Designing a minibinder against Amoebiasin-1

We begin with a helical minibinder of 75 residues that has no reliably predicted way of sitting on its target, Amoebiasin-1 from Entamoeba histolytica. Every structure and binding outcome here is computed; none comes from an assay.

Here is the target: MSLTEDNNNTTITIAKGENKEIILHGNPTTGYSWVVDSCEGLSNTVEYVADQHAPGICGCGGKYHIKITGTQTGEGKIVLVYRRPWAPNANDRTFTLKVNVQ

And here is the starting binder: SLSMSEKAVYELIDEYIEKYKGHPDVLSVFEDFAKFPAREILEKVRLLLKMIPHLPPEILEIQKNFVNEVISILQ

Backbone model:
């Protein structure tokens, strides 16, 4: 079962070795991208998948697929930030998930 | 006052802004660059360069061309 923006600032429980997927909307044509700011007790991968669109230049965006796996029992956490690398901002959007790994 | 190379970079940025007026997401990147002080543009373009491998293919080509042209003018 996938997590979304609605799961921001929540806590989940997973087994050690269990996978979870976070799906966040983003539009890298704006210069913004979801990147991992910090990750504790978990492994992660990030993949961007553009939404389907008609041929031509299209700034429609897509979805960031962040796959996490519980690697250490205890309290884990991942923080993602949606930012432009040339213009980081203290008000940039974040996604925070606490993960109890059993 | 701006050097001839710095004037050329802002003319390039204006050309990109005009070319992509119909594409507001792409346009917003170039509008950022139009606002930077001239002395910072090369540094900021290098940050954009690091992002390019993560862009969708059509956007990647646009930003790659922009980066290469800025570097060509300022180096």
């Amino acid at each position: 079962m996938s997590l979304t923006e609605d799961n921001n600032n929540t806590t989940i429980t997973i087994a050690k070795g269990e996978n979870k997927e976070i799906i966040l909307h983003g539009n890298p044509t704006t210069g913004y991208s979801w990147v991992v700011d910090s990750c504790e007790g978990l492994s992660n991968t990030v993949e961007y998948v553009a939404d389907q669109h008609a041929p031509g230049i299209c700034g429609c965006g897509g979805k960031y697929h962040i796959k996490i796996t519980g690697t250490q029992t205890g309290e884990g956490k991942i923080v993602l930030v949606y930012r432009r690398p040339w213009a980081p901002n203290a008000n940039d959007r974040t996604f925070t998930l606490k993960v109890n790994v059993q | 006052s701006l050097s001839m190379s710095e004037k050329a970079v802002y003319e390039l940025i204006d050309e990109y802004i005009e070319k992509y007026k119909g594409h507001p997401d792409v346009l917003s990147v170039f509008e950022d660059f139009a606002k930077f002080p001239a002395r910072e543009i090369l540094e900021k373009v290098r940050l954009l360069l690091k992002m390019i491998p993560h862009l969708p293919p059509e956007i990647l080509e646009i930003q790659k061309n922009f980066v290469n042209e800025v570097i060509s003018i300022l180096q």

Each step edits the best binder so far, which we call the baseline, and is judged against it.

Step 1. With H23F and H54Q, engagement with the target likely intensifies slightly. We now have a pose to examine: the binder's loop residue F23 grazes target C58, while Q54, in helix 3, brushes target P28, S33, Y48 and Y64. These faint contacts cannot tell us which edit helps. Both enter the baseline.

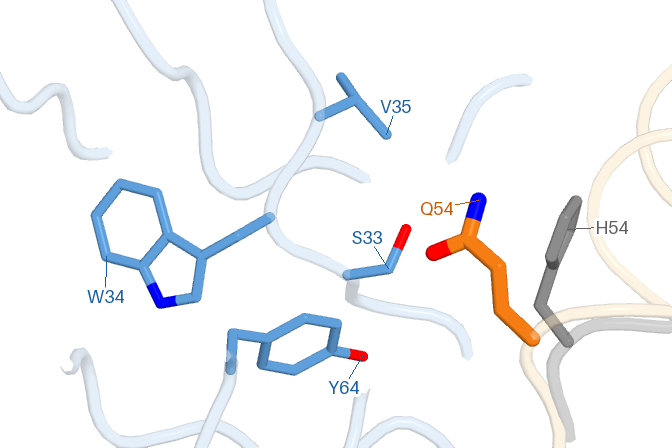
H54Q near target S33, W34, V35 and Y64, with the old side chain gray, the new one orange and target residues blue. Throughout, dashed lines are the polar contacts of just the one model drawn; the discussion ignores those that don't recur across predictions.

Step 2. Variant D32L behaves as a compromised binder in the prediction. In helix 2, D32 forms a salt bridge with target R84 and a hydrogen bond to target W86, and lies against both. Leucine can make neither polar bond, which may be why the pose becomes uncertain. We keep D32.

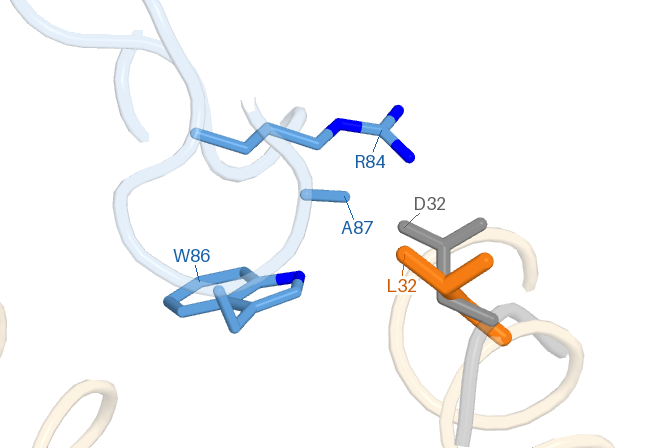
D32L beside target R84, W86 and A87.

Step 3. We try D25K, and modelled binding drops. D25, also in helix 2, hydrogen-bonds to target N27 and rests on target T29 and T30. With lysine, the binder has no dependable placement, so a long, positive side chain seems ill suited to this small polar patch. The baseline stands.

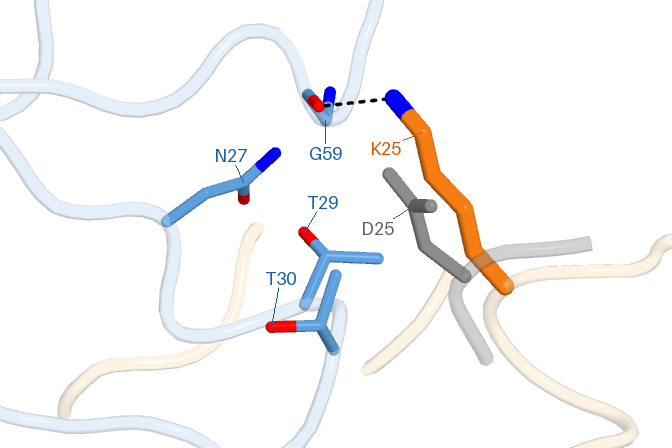
D25K beside target N27, T29, T30 and G59.

Step 4. The short version for F23N: no change in binding is expected. Asparagine gives up the light touch on target C58, and binder D25 loses its bond to target N27. Perhaps in compensation, binder Q54 settles against target Y48 and Y64, and binder P56 against C58. We stay with F23.

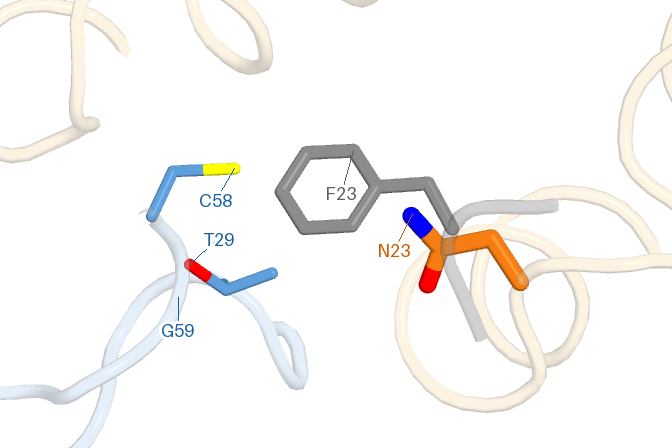
F23N with target T29, C58 and G59.

Step 5. With D32W and L47M, engagement likely fades sharply. Tryptophan removes the charge that pairs with target R84, while methionine replaces a helix 3 leucine nestled against target P85 and W86. No clear pose survives. Step 2 makes the loss of aspartate a suspect, but either edit could contribute, and we keep neither.

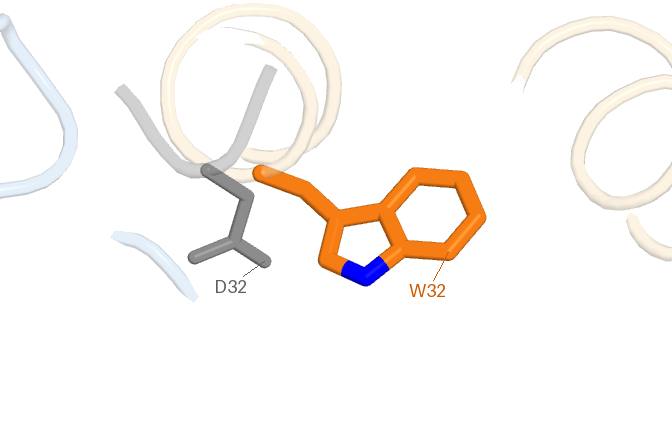
D32W, with the old binder laid onto the new pose and no target residue near enough to draw.

Step 6. The variant with D25Q and F36Y behaves as a greatly improved binder in the prediction. Q25 still rests on target T29 and T30 but lacks the bond to N27. Loop residue Y36 lies against target W86, as phenylalanine does, while binder M51 loses contact with that tryptophan. These contacts do not explain so large a gain, and we cannot apportion the credit. Both edits join the baseline.

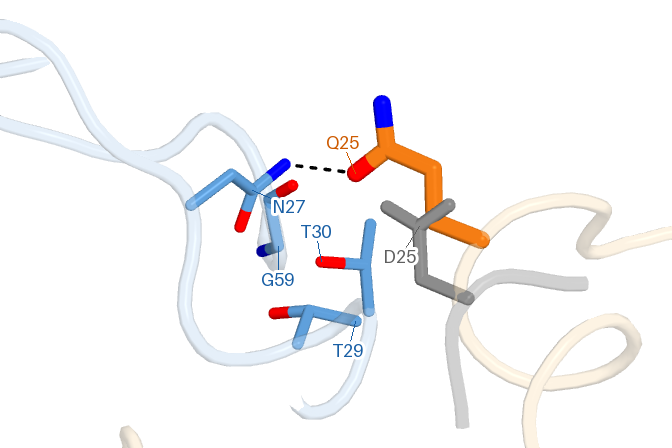
D25Q beside target N27, T29, T30 and G59.

Step 7. We try Q25D with D32E, and modelled binding holds about steady. D25 regains the bond to target N27 and reaches target G59. E32, one carbon longer than aspartate, only skims target R84, losing the salt bridge and the bond to target W86. Meanwhile binder Y36 hydrogen-bonds to W86, and binder Y20 and V26 meet target I57. Gains may offset losses; the baseline stays.

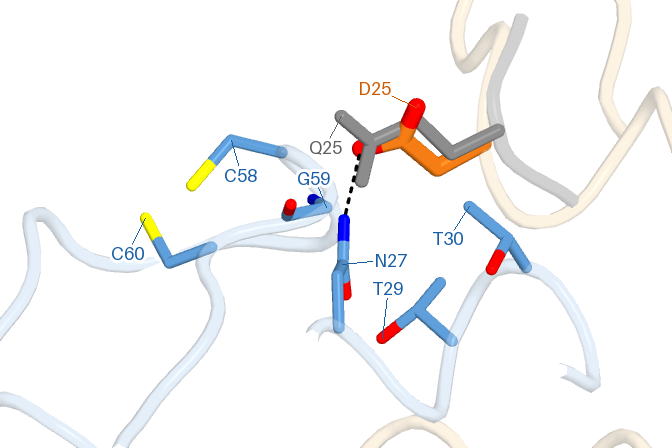
Q25D among target N27, T29, T30, C58, G59 and C60.

Step 8. The short version for F23D with Q25D: likely no change. D23 lets go of target C58, D25 again bonds to target N27, and binder S28 gains a backbone hydrogen bond with target R84. Restoring D25 twice without clear cost hints that Y36 matters in step 6, though a second edit clouds each comparison. Neither edit is retained.

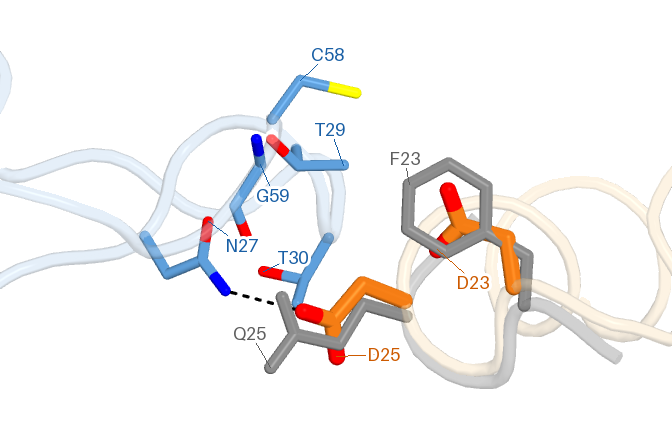
Q25D and F23D with target N27, T29, T30, C58 and G59.

Step 9. With K44Q and P56Y, engagement likely fades a great deal. K44, in helix 3, lies along target W86 and hydrogen-bonds to its backbone, whereas the binder's loop residue P56 has no lasting target contact. The variant cannot be placed reliably. Glutamine may lack lysine's reach, or tyrosine may disturb the loop. We discard both.

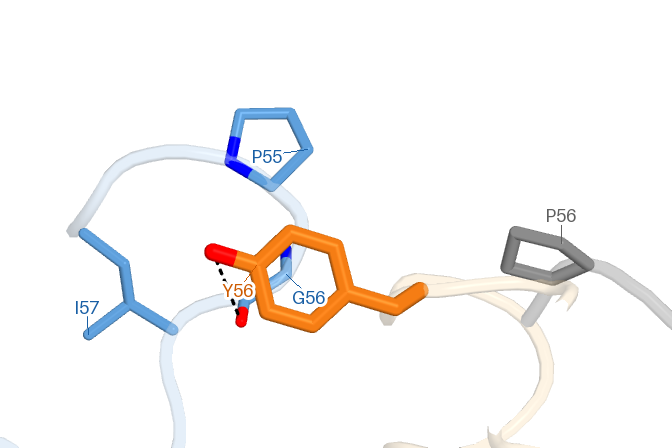
P56Y near target P55, G56 and I57, with the old binder laid onto the new pose.

Step 10. The variant with F33L and E58I behaves as a severely compromised binder in the prediction. In the baseline, F33 of helix 2 presses on target W86, and E58 of helix 4 on target C58. Removing an aromatic ring and a charge together leaves the pose unresolved, and either loss could be responsible. The baseline is unchanged.

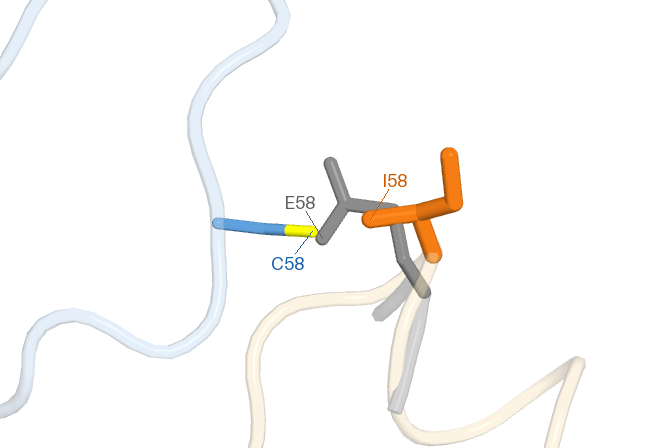
E58I beside target C58.

Step 11. We try F33K with L55I, and modelled binding drops steeply. Lysine puts a charge where F33 offers target W86 a nonpolar ring. Isoleucine changes the branching of L55, a loop residue resting on target P28. No trustworthy pose emerges. Both replacements of F33 accompany large losses, which suggests the ring matters, though neither is tested alone. We drop the pair.

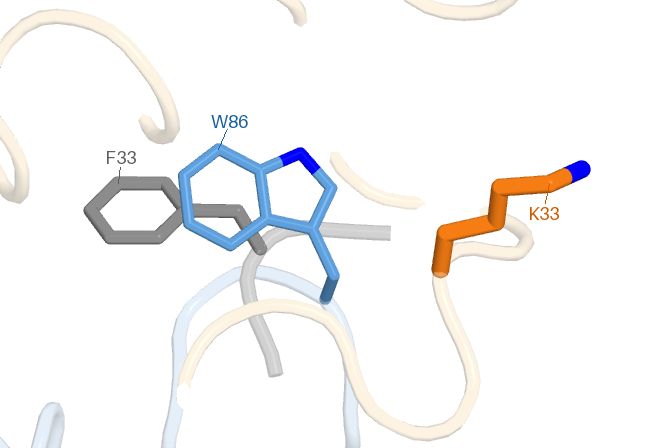
F33K near target W86, with the old binder laid onto the new pose.

Step 12. The short version for V29Y with L55S: much worse binding is expected. V29, in helix 2, fits against target T30 and W86, where tyrosine may be too bulky. Serine removes most of the nonpolar surface that L55 presents to target P28. Without a settled pose, both explanations remain guesses. We keep V29 and L55.

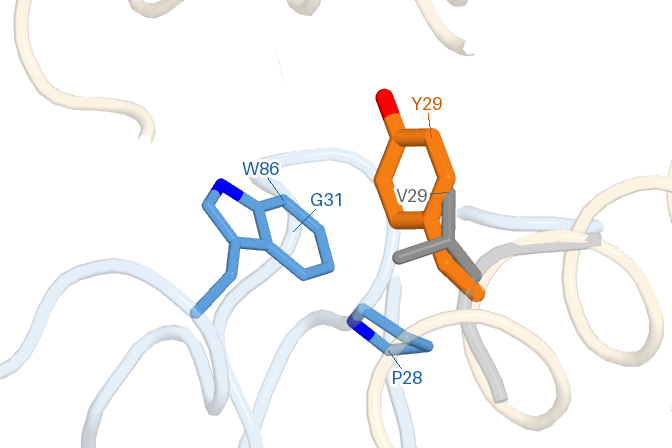
V29Y near target P28, G31 and W86, with the old binder laid onto the new pose.

Step 13. With M51L and I59Y, engagement likely fades. In helix 3, M51 spans target P28, G31 and P85, but leucine misses P85. In helix 4, Y59 keeps the contact with target T29, adds I57, and hydrogen-bonds to the target backbone at C58 and G59. Elsewhere, binder F23 loses target C58 and binder V26 loses T29. The losses may outweigh the additions, so new hydrogen bonds are no guarantee. Neither edit stays.

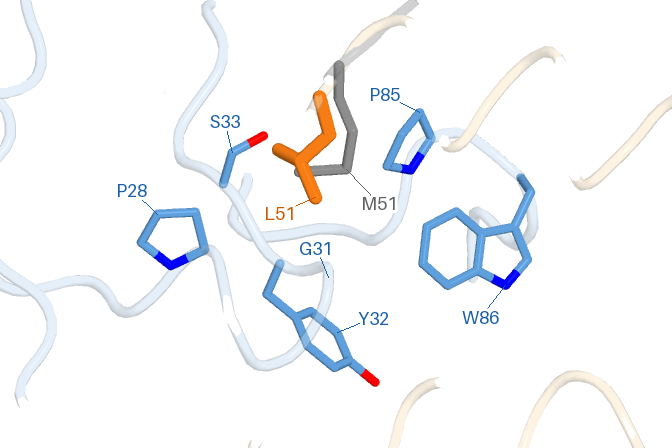
M51L among target P28, G31, Y32, S33, P85 and W86.

Step 14. Variant P56S behaves as an improved binder in the prediction. Neither proline nor serine touches the target consistently, so the effect looks indirect. Binder Q25 now meets target G59, binder K50 meets target P85, and binder Q54 meets target P28, although binder F23 leaves C58. Serine may loosen the loop between helices 3 and 4 enough for other residues to settle. P56S enters the baseline.

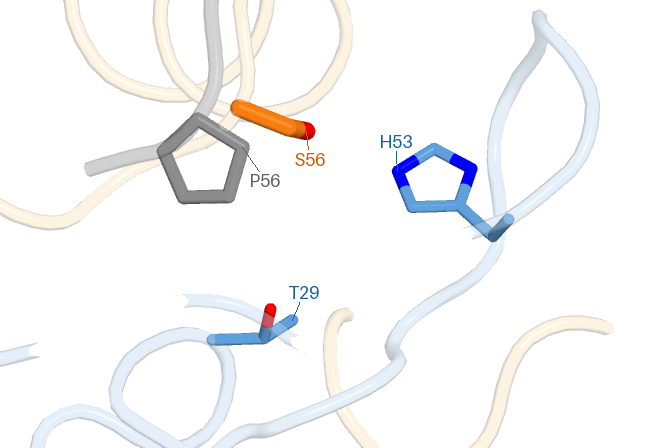
P56S with target T29 and H53.

Step 15. We try D32E alone, and modelled binding drops heavily. The charge is conserved, yet the pose becomes doubtful. Aspartate's shorter reach probably suits the paired bonds to target R84 and W86. Glutamate loses those bonds in step 7 too, where the different background, with D25 and P56, may cushion the loss. We keep D32.

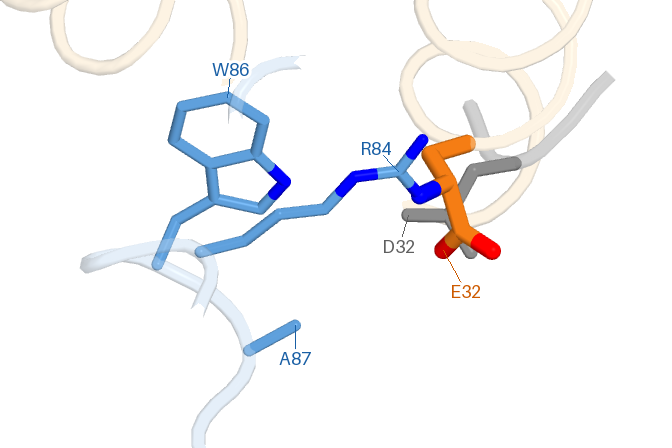
D32E beside target R84, W86 and A87.

Step 16. The short version for E58T: far weaker binding is predicted. In this baseline, E58 hydrogen-bonds to the backbone of target G56 and lies against G56 and I57. Threonine is shorter, branched and less comfortable in a helix, so it may fail to reach that target loop. The binder loses its defined placement, and we keep E58.

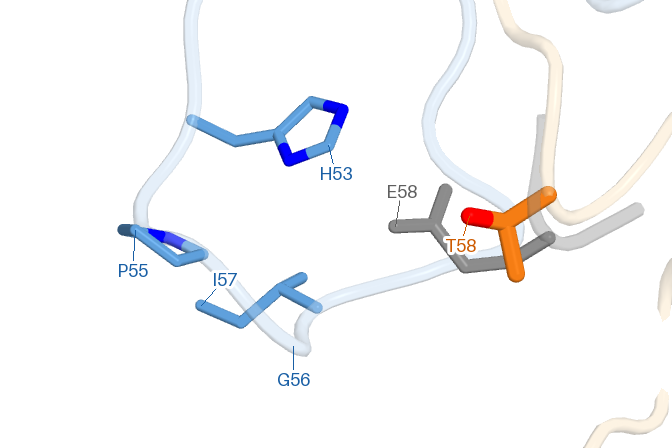
E58T beside target H53, P55, G56 and I57.

Step 17. With K44V and L47W, engagement likely fades dramatically. Valine's side chain cannot reproduce the hydrogen bond from K44 to the backbone of target W86, and tryptophan may overfill the space L47 occupies against target P85 and W86. The pose is too uncertain to separate those possibilities. Both edits are set aside.

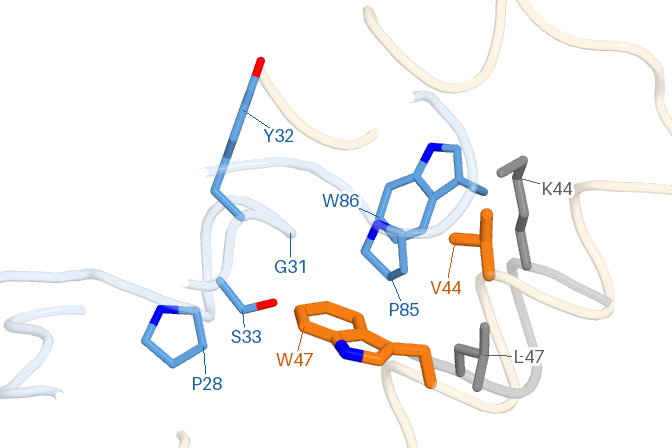
L47W and K44V near target P28, G31, P85 and W86, with the old binder laid onto the new pose.

Step 18. Variant F23Y behaves, in the prediction, as a binder equivalent to the baseline. Either ring rests on target I57, so the extra hydroxyl appears to matter little. Binder Q25 gains a hydrogen bond to target N27 without an evident benefit. We retain F23.

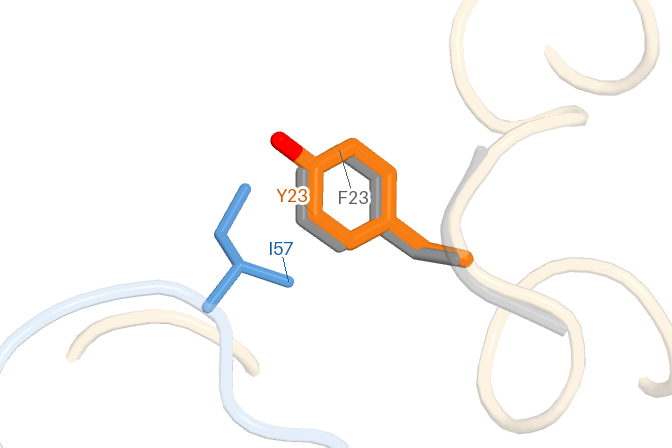
F23Y beside target I57.

Step 19. We try V26Y with E58Q, and modelled binding falls a long way. V26, in helix 2, sits against target T29, where a large ring may crowd the fit. Glutamine keeps the length of E58 but removes its charge, possibly weakening the bond to target G56. No convincing pose remains, and neither edit can be blamed alone. The baseline stands.

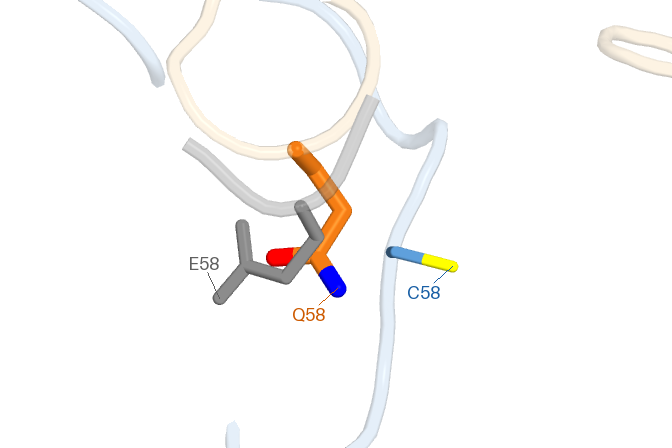
E58Q near target C58, with the old binder laid onto the new pose.

Our best design is therefore the one from step 14, carrying H23F, D25Q, F36Y, H54Q and P56S. It is predicted to bind far better than the start, with a confidently modelled interface.

Here is its sequence: SLSMSEKAVYELIDEYIEKYKGFPQVLSVFEDFAKYPAREILEKVRLLLKMIPQLSPEILEIQKNFVNEVISILQ

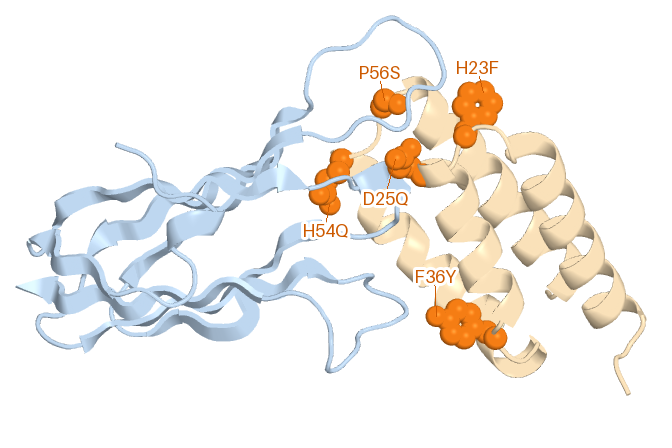
The whole final complex, with the target pale blue, the binder pale orange and side chains that differ from the start as orange spheres.

So what does this target want? The predictions favor a largely nonpolar cradle for target W86, built from binder V29, F33, Y36, L47 and L48, with K44 long enough to bond to the target's backbone. Beside it, they favor aspartate at binder position 32, linking target R84 and W86, while binder S28 also bonds to R84.

Around target P28, T29 and T30, the favored binder offers aliphatic side chains at V26, L55 and I59, a flexible M51 that also reaches target P85, and glutamine or aspartate at position 25. Binder Q54 hydrogen-bonds to target Y64, and binder E58 holds the target loop at G56 and I57. Serine is preferred to proline at binder position 56, while position 23 tolerates several side chains.

The clearest things to avoid, from single edits, are lysine at binder position 25, leucine or glutamate at 32, and threonine at 58. Less directly, the paired edits suggest that predicted binding is best served by keeping F33, K44, M51 and L55, and by avoiding bulky rings at 26, 29 and 47.